# Shaping a nanobody against an Actinospica anti-sigma factor antagonist

The surface this nanobody covers runs from a pair of short helical stretches, across a largely hydrophobic strand, to an acidic patch near the target's tail. The target is an anti-sigma factor antagonist from Actinospica.

Target sequence: MASMSVASAFDVRIDRSARQTVVRLIGELDLATCEHMRQAVADDALWDAPVVFDLSALKFCDSSGLRELLDLHRRAAARETPLRLAGVSAEVNRVFELTGALQYFDVYPDVAEALADPAQGSDSGSAGKSADSPES

Starting nanobody: EVQLVESGGGLVQPGGSLRLSCVGSGRGFSINYMGWYRQAPGQEPEFLARIFNTGTTKYADSVKGRFTISRDLAKSTVYLQMDYLKPEDTAVYYCNAYTSWSQGKAWGQGTQVTVSS

The predicted pose of the binder on its target:
């Protein structure tokens, strides 16, 4: 059997529904893994519904990784599809801050909040979403 | 460490307007969004509006067309312009902010808005 690599693997898991898609990024997004990222999100059908990228398991992102994320922004904008990021660690967010990338991403604390927020260009927001409760 | 202070609440007649302000202070953290909630006694908190660092705004259906969120990045301040106020808008209004920190969100202490004849 061919040996399987277990070193710092990068993985993408996509959970689609008719109303929204959640894409989880897992591991390290860098020069060595950016091709895997590109292949995993290559299908333009991804942009047929609002998309949340869950970065909570993303441990590392360098300049190559950032370019892949900015490409997502560009593709979403071209399709006028809402794109949201969720669970961005303080360290990854610092990369966004230092490079000026924060201006391109609506960043949420977690997927639950990103899914509950009204869609861009939609007036269907909901009261009572628990992720934003003052009593937390 | 981020602290938020709301102001601008008060008593106003139905049909009137108020402008709420929320000033953020504390160590310089990147704020990903700021927003407003309200809570009437015995009710769950209600989301009203949010503005992201991108400039994207979001509104609850209950206030769209009447409330406008805006910001002044130089002053670390977010505003909520409330027009055509109704008695049903009576509540404590809270500002919140999400930063990149793992502890998440900051909340203000709230400002009372009362809409009554």
């Amino acid at each position: 059997m061919a040996s399987m690599s277990v070193a710092s693997a990068f993985d993408v898991r996509i959970d689609r529904s008719a109303r929204q898609t959640v894409v989880r990024l897992i591991g390290e997004l860098d020069l060595a893994t950016c091709e895997h990222m590109r292949q995993a999100v290559a299908d333009d059908a991804l942009w047929d519904a609002p998309v949340v990228f869950d970065l909570s398991a993303l441990k590392f992102c360098d300049s190559s990784g950032l370019r892949e994320l900015l490409d997502l922004h560009r593709r979403a904008a071209a399709r006028e599809t809402p794109l949201r990021l969720a669970g961005v660690s303080a360290e990854v967010n610092r990369v966004f801050e230092l490079t000026g990338a924060l201006q391109y991403f609506d960043v949420y604390p977690d997927v639950a909040e990103a899914l509950a927020d009204p869609a861009q260009g939609s007036d269907s927001g909901s009261a009572g979403k628990s992720a934003d409760s003052p009593e937390s | 460490e981020v602290q938020l202070v709301e102001s601008g609440g008060g008593l106003v007649q139905p049909g009137g307007s108020l402008r709420l302000s929320c000033v953020g202070s504390g160590r310089g953290f990147s704020i990903n969004y700021m927003g407003w909630y309200r809570q009437a006694p015995g009710q769950e908190p209600e989301f009203l509006a949010r503005i992201f660092n991108t400039g994207t705004t979001k509104y609850a259906d209950s206030v769209k067309g009447r409330f406008t969120i805006s910001r002044d990045l130089a002053k670390s301040t977010v505003y909520l312009q409330m027009d055509y106020l109704k008695p049903e808008d009576t509540a404590v209004y809270y500002c919140n902010a999400y930063t990149s920190w793992s502890q998440g969100k900051a909340w203000g202490q709230g400002t009372q808005v009362t809409v009554s004849s």

Every structure and every change in binding here is computed, not measured. Numbering is sequential along each chain and follows no antibody scheme.

At the start, the binder's first loop, CDR1, touches target Glu97, Val107, Pro109 and Glu113. CDR2 lies over target Asp106 and reaches Asp117, while CDR3 meets target Asn93 and the stretch from Val107 to Pro109. Each candidate makes substitutions in the incumbent, the best binder so far, and is compared with it.

## Serine 30 to asparagine, tyrosine 33 to histidine, arginine 50 to phenylalanine, tyrosine 98 to histidine

What is the verdict on these substitutions?

Result: Strongly detrimental to predicted binding. In the incumbent, binder Arg50 forms salt bridges with target Glu113 and Asp117, Ser30 rests on target Glu97, and both tyrosines touch target Pro109. The candidate has no reliable pose. Losing charge pairing and aromatic surface together could explain that, but no single substitution can be blamed.

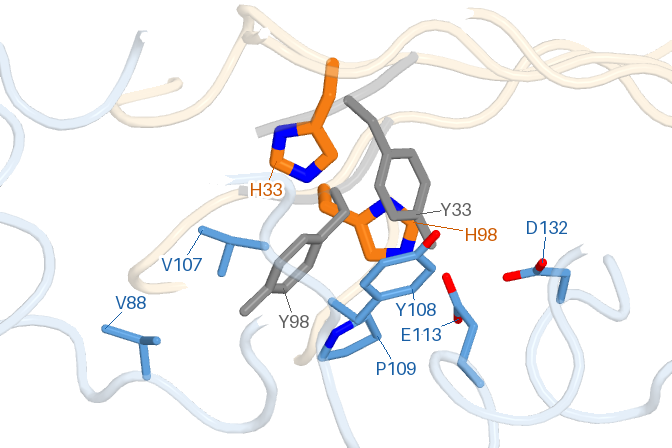
Tyrosines 33 and 98 to histidine, overlaid on the earlier pose near target Val107, Pro109 and Glu113, with old side chains gray, new ones orange and target residues blue. Here and below, any dashes link polar atoms that lie close in one sampled model; the text counts only contacts that most of the models share.

## Threonine 54 to phenylalanine

Is it fair to say this candidate outperforms the incumbent?

Result: No, it is predicted to underperform badly. Binder Thr54, in CDR2, nestles against target Gln103 through Asp106 and hydrogen-bonds to Asp106. With phenylalanine, no dependable pose emerges. The ring cannot make that bond and is probably too large for the space.

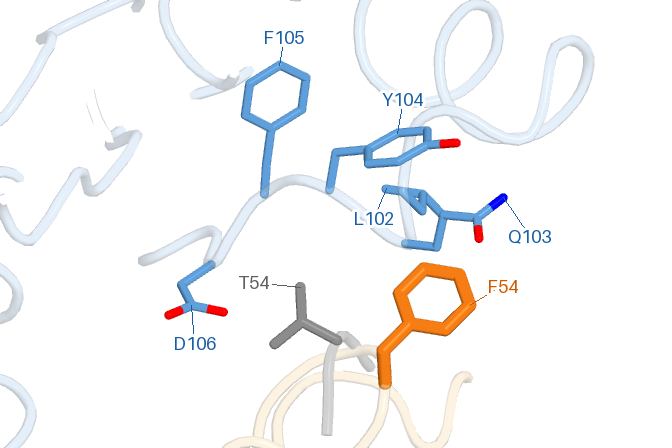
Threonine 54 to phenylalanine, overlaid on the earlier pose beside target Leu102 through Asp106.

## Serine 30 to phenylalanine, lysine 58 to arginine, tyrosine 98 to tryptophan

Do these substitutions enhance binding?

Result: No, they reduce predicted binding. Binder Phe30 loses serine's contact with target Glu97. Arg58 gains a salt bridge to target Asp117 but, like lysine, sits near the positive target Arg84. Trp98 covers the same residues as tyrosine. A new salt bridge does not guarantee a better design.

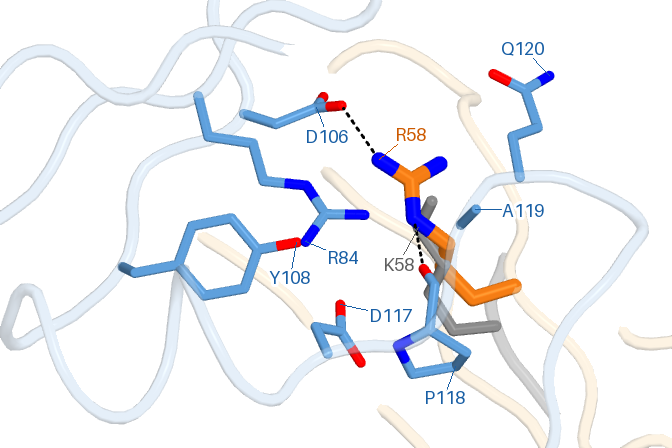
Lysine 58 to arginine near target Arg84, Asp106 and Asp117.

## Serine 100 to alanine

Is this substitution likely to strengthen binding?

Result: Yes, predicted binding improves, and the candidate becomes the incumbent. Either side chain at this CDR3 position rests against target Asn93, and binder Gln103 now hydrogen-bonds to the backbone of target Val88. A methyl group may suit the spot because it costs less to shield from water than a hydroxyl.

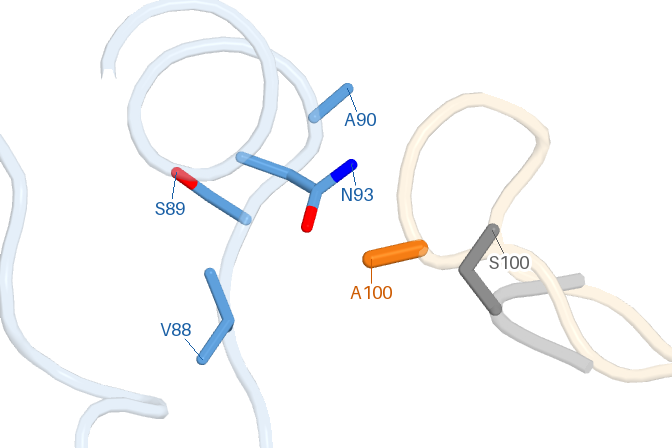
Serine 100 to alanine beside target Val88, Ala90 and Asn93.

## Serine 30 to leucine

What is the call: keep, cut or indifferent?

Result: Cut; predicted binding worsens. Binder Ser30 now both touches target Glu97 and hydrogen-bonds to it through the backbone. Leucine keeps the contact but loses the bond, perhaps because its bulk displaces the loop.

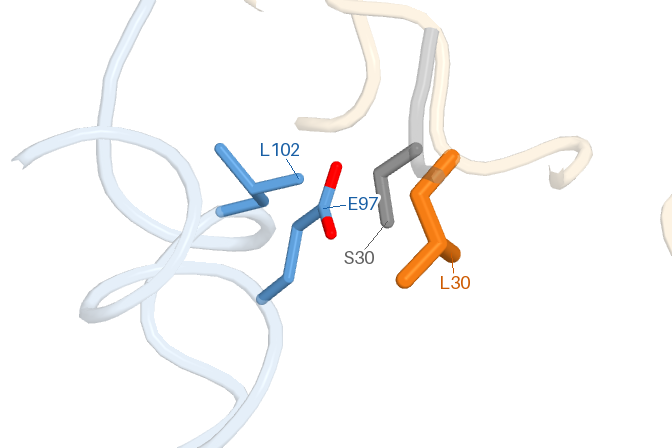
Serine 30 to leucine near target Glu97 and Leu102, with the old binder overlaid on the new pose.

## Phenylalanine 29 to serine, threonine 56 to arginine, tryptophan 101 to serine

What is the verdict on this combination?

Result: Beneficial in the prediction, so all three carry forward. Binder Thr56 hydrogen-bonded to target Asp106. In a shifted pose, the longer, positive Arg56 forms salt bridges with target Asp106 and Asp117, hydrogen-bonds to Tyr108 and leans on Pro82.

Binder Ser101 trades tryptophan's packing on target Ala90 and Arg94 for a hydrogen bond to Asn93. Binder Phe29 only grazed target Glu97, and Ser29 makes no lasting contact. Arginine looks well matched to the acidic patch, but this candidate cannot apportion the credit.

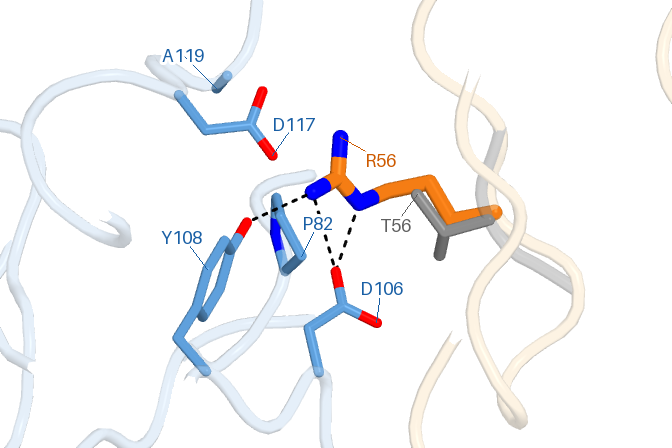
Threonine 56 to arginine among target Pro82, Asp106, Tyr108 and Asp117, with the old binder overlaid on the new pose.

## Asparagine 53 to alanine, tyrosine 98 to tryptophan, glycine 104 to glutamate

Can this candidate be said to outperform the incumbent?

Result: No, it is predicted to underperform. Binder Ala53 settles on target Leu102, which asparagine only brushed, and Trp98 keeps tyrosine's partners. Position 104 stays off the target as either residue. The pose moves, and binder Ser30 loses its hydrogen bond to target Glu97. Replacing a flexible glycine may disturb CDR3, but the contacts do not settle the cause.

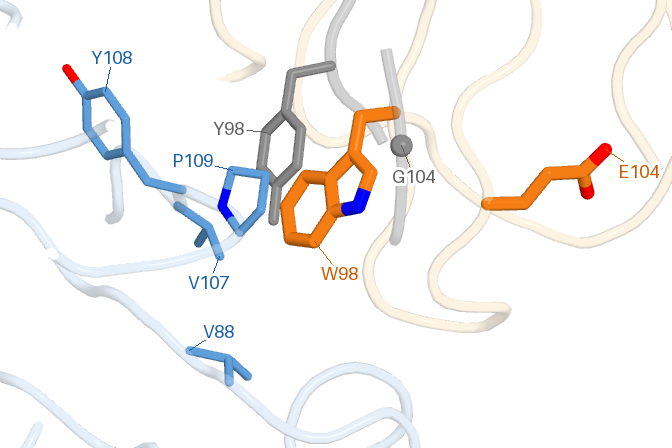
Tyrosine 98 to tryptophan and glycine 104 to glutamate, with target Val88 and Val107 through Pro109.

## Serine 30 to tyrosine, tyrosine 98 to phenylalanine, alanine 100 to isoleucine

Does this set enhance binding?

Result: No, modelled binding falls. Binder Tyr30 reaches target Leu102 but gives up the hydrogen bond to Glu97. Ile100 adds contact with target Val88 and Val107, and Phe98 keeps the old partners. The pose shifts, breaking the bond from binder Asn32 to target Asn93. Extra bulk may be pushing the loops out of place.

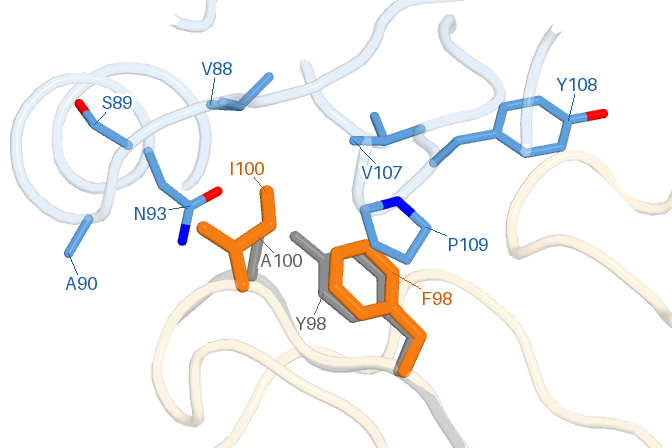
Alanine 100 to isoleucine and tyrosine 98 to phenylalanine near target Val88, Asn93 and Val107, with the old binder overlaid on the new pose.

## Arginine 56 to threonine, alanine 100 to serine, serine 101 to tryptophan

Are these substitutions likely to strengthen binding?

Result: No, they are expected to weaken it. All three restore starting residues. Binder Thr56 hydrogen-bonds to target Asp106 but loses the salt bridges, and Trp101 rests on target Ala90 instead of bonding to Asn93. Ser100 gains a hydrogen bond to the backbone of target Val88, which apparently does not compensate.

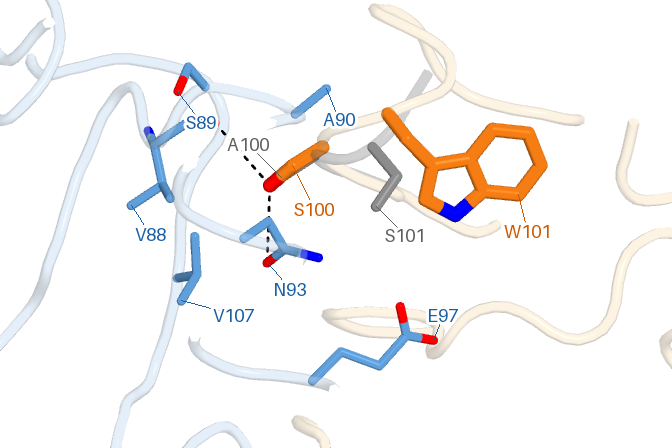
Alanine 100 to serine and serine 101 to tryptophan near target Val88, Ala90 and Asn93.

## Asparagine 32 to arginine, tyrosine 33 to asparagine, tyrosine 59 to leucine, tyrosine 98 to phenylalanine

Keep, cut or indifferent?

Result: Cut; predicted binding is far worse. Binder Arg32 abandons target Asn93 and Val107 for Leu102. Asn33 bonds to the backbone of target Val107 but leaves Pro109 and Glu113, and Phe98 loses touch with target Val107. Position 59 only skims target Asp123 either way. The pose shifts, plausibly because several supports around the strand change at once.

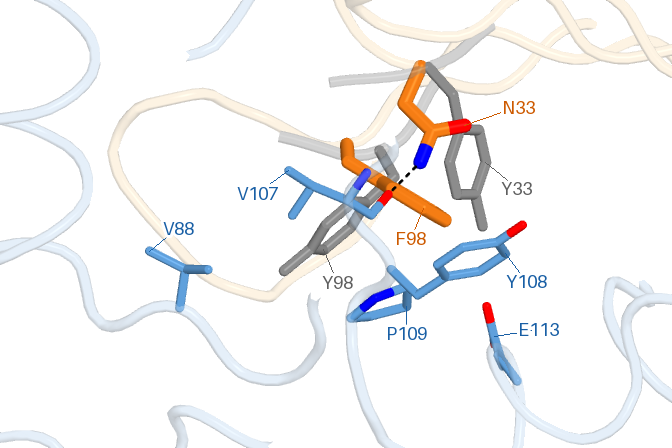
Tyrosine 98 to phenylalanine and tyrosine 33 to asparagine near target Val107 through Pro109 and Glu113.

## Tyrosine 33 to phenylalanine, alanine 100 to glycine, serine 101 to methionine

What is the verdict here?

Result: Strongly detrimental in the prediction. Binder Phe33 still covers target Pro109 but lacks the hydroxyl that bonded to Glu113. Gly100 only brushes target Asn93 and its neighbors, and Met101 loses the hydrogen bond to target Asn93. Each removes something, and their shares are unknown.

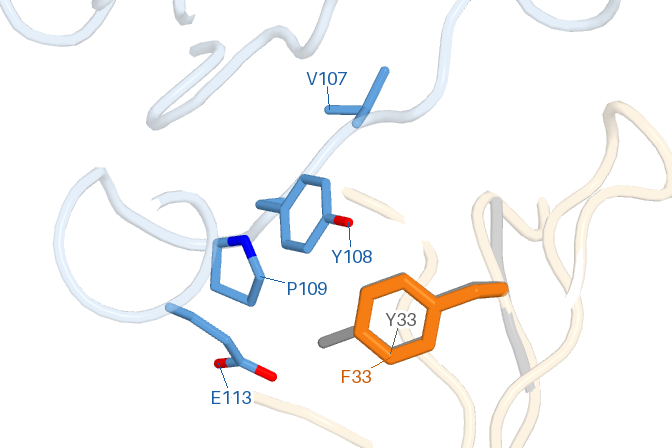
Tyrosine 33 to phenylalanine near target Pro109 and Glu113, with the old binder overlaid on the new pose.

## Asparagine 53 to alanine, lysine 58 to asparagine, tyrosine 98 to tryptophan, lysine 105 to tyrosine

Is it fair to say this combination outperforms the incumbent?

Result: Yes, it is predicted to outperform, and all four carry forward. Binder Ala53 rests on target Leu102, and Trp98 spans target Val107 through Pro109. Asn58 replaces lysine's salt bridge to target Asp117 with a hydrogen bond. Tyr105 gives up a salt bridge to target Glu113 and lies on Ala131 in the tail.

CDR1 also rearranges: binder Arg27 and Ser29 engage target Glu97, while Ser30 switches its hydrogen bonding to target Asn93. Ala53 and Trp98 appeared together in a losing candidate, so their value may depend on the accompanying substitutions.

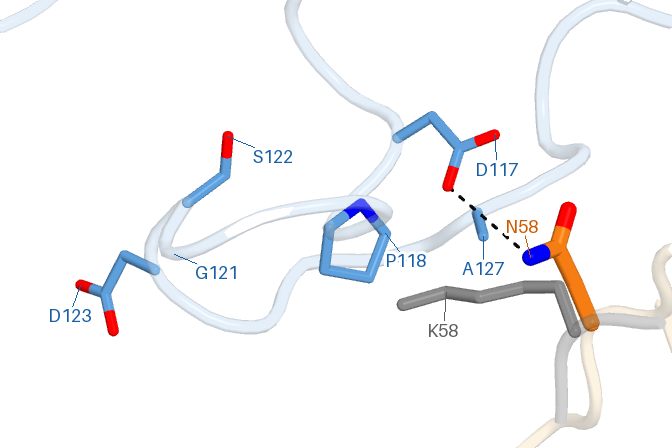
Lysine 58 to asparagine near target Asp117 and Asp123.

## Alanine 53 to asparagine, tryptophan 98 to phenylalanine, alanine 100 to serine, serine 101 to leucine

Do these substitutions enhance binding?

Result: No, they sharply reduce predicted binding. Binder Asn53 and Phe98 keep their predecessors' partners, and Ser100 slides from target Val88 toward Ala90. Leu101 leaves target Asn93 for Ser56, Gly87 and the Val88 backbone. As the pose shifts, binder Arg27 and Ser29 release target Glu97, so a rearranged CDR3 may cost contacts elsewhere.

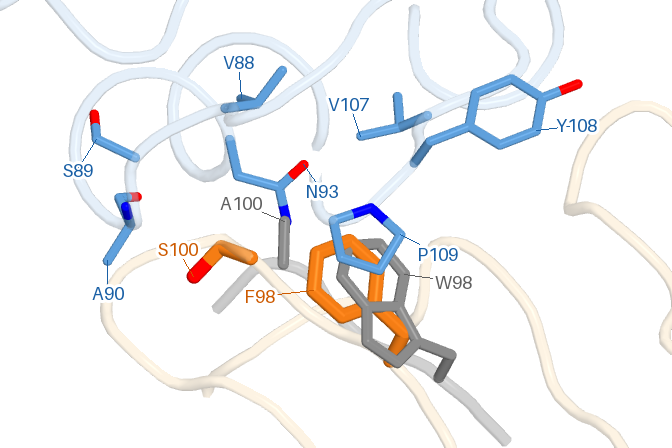
Tryptophan 98 to phenylalanine and alanine 100 to serine near target Val88, Asn93 and Val107 through Pro109.

## Arginine 50 to proline

Is this substitution likely to strengthen binding?

Result: No, it is expected to weaken binding greatly. Binder Arg50, at the base of CDR2, pairs with target Asp117, whereas proline makes no stable contact. Binder Arg27 also loses its salt bridge to target Glu97. Both the missing charge and proline's strain on the backbone could contribute.

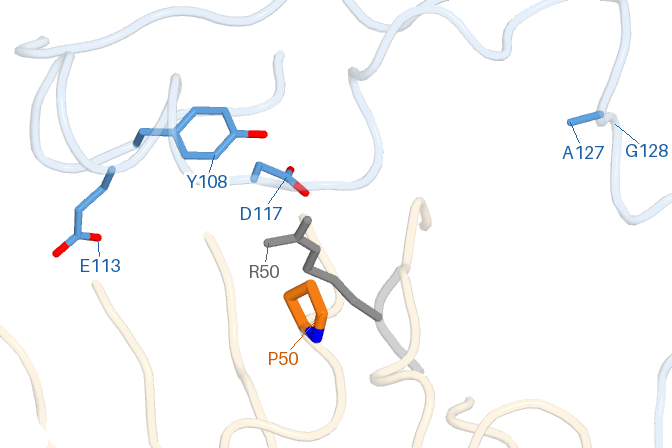
Arginine 50 to proline near target Tyr108, Glu113 and Asp117.

## Arginine 56 to threonine, alanine 100 to serine, serine 101 to tyrosine

What is the call: keep, cut or indifferent?

Result: Cut; modelled binding drops steeply. Binder Thr56 touches target Asp106 and Gln120 but cannot form arginine's salt bridges. Ser100 gains a hydrogen bond to target Asn93 and loses contact with Val88. Tyr101 drops its own bond to target Asn93 and hardly reaches Ala90.

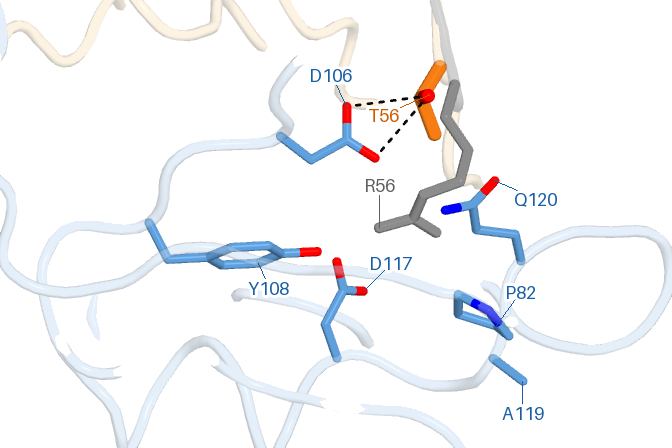
Arginine 56 to threonine among target Asp106, Tyr108, Asp117 and Gln120.

## Tryptophan 98 to methionine

What is the verdict on this substitution?

Result: Strongly detrimental to predicted binding. Binder Trp98 covers target Val107, Tyr108 and Pro109, but methionine reaches only Val107. The pose shifts and CDR1 loses bonds to target Asn93 and Glu97. A flexible hydrophobic chain seems a poor replacement for a broad, flat ring.

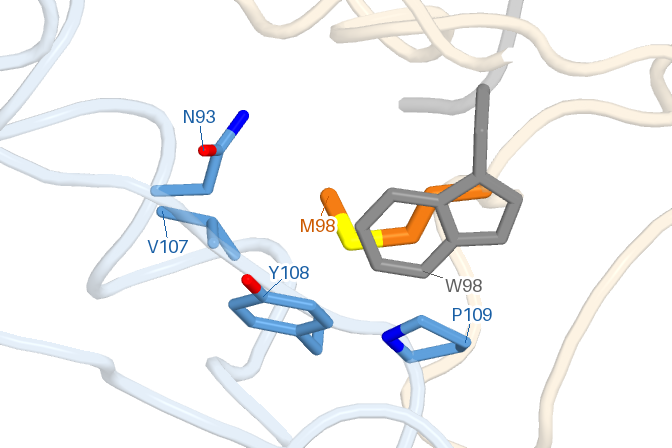
Tryptophan 98 to methionine near target Val107, Tyr108 and Pro109.

## Arginine 56 to threonine

Can this candidate be said to outperform the incumbent?

Result: No, it is predicted to underperform. Binder Thr56 hydrogen-bonds to target Asp106 but loses the salt bridges and the contacts with target Pro82 and Tyr108. Made alone, this reversal shows that arginine itself helps the prediction. The loss was larger when positions 100 and 101 also changed, suggesting that they matter too.

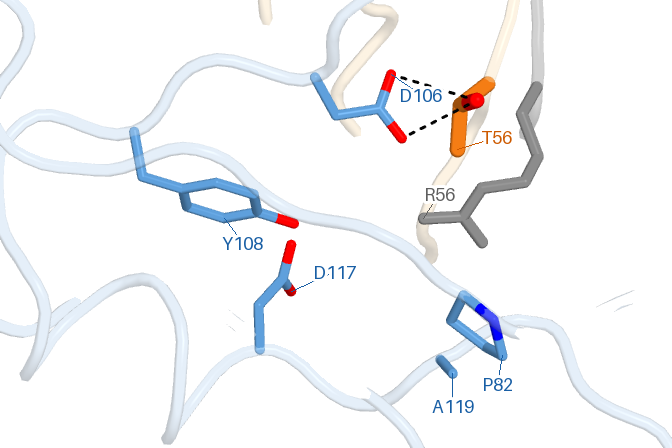
Arginine 56 to threonine near target Pro82, Asp106, Tyr108 and Asp117.

## What this target wants

The best design carries Ser29, Ala53, Arg56, Asn58, Trp98, Ala100, Ser101 and Tyr105. It is predicted to bind far better than the start, with a confidently modelled interface.

Final nanobody: EVQLVESGGGLVQPGGSLRLSCVGSGRGSSINYMGWYRQAPGQEPEFLARIFATGRTNYADSVKGRFTISRDLAKSTVYLQMDYLKPEDTAVYYCNAWTASSQGYAWGQGTQVTVSS

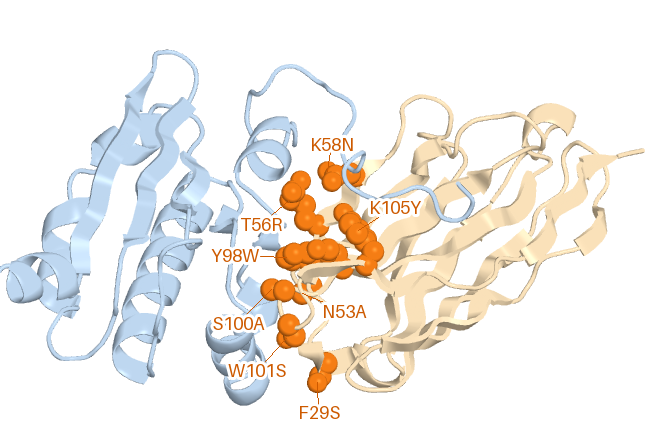
The final complex, with the target pale blue, the binder pale orange and side chains that differ from the start as orange spheres.

The predictions favor arginine at binder positions 50 and 56, facing the acidic patch of target Asp106 and Asp117. They favor a broad aromatic ring at binder position 98, over target Val107 through Pro109, with binder Phe52 and Tyr33 on the same stretch. Binder framework residues, including Tyr37, Phe47 and Trp107, also meet the target's tail, though no substitution tests them.

Elsewhere, the predictions favor small side chains in the binder: threonine 54 by target Asp106, serine 30 by target Glu97 and alanine 100 by target Val88 and Asn93. Serine 101, bonded to target Asn93, fits this pattern, though it is never tested alone.

The changes to avoid, by these predictions, are bulk at binder positions 30 and 54, proline at 50, threonine at 56 and methionine at 98. Added contacts are a poor guide by themselves, since several candidates gain some while losing others across the interface.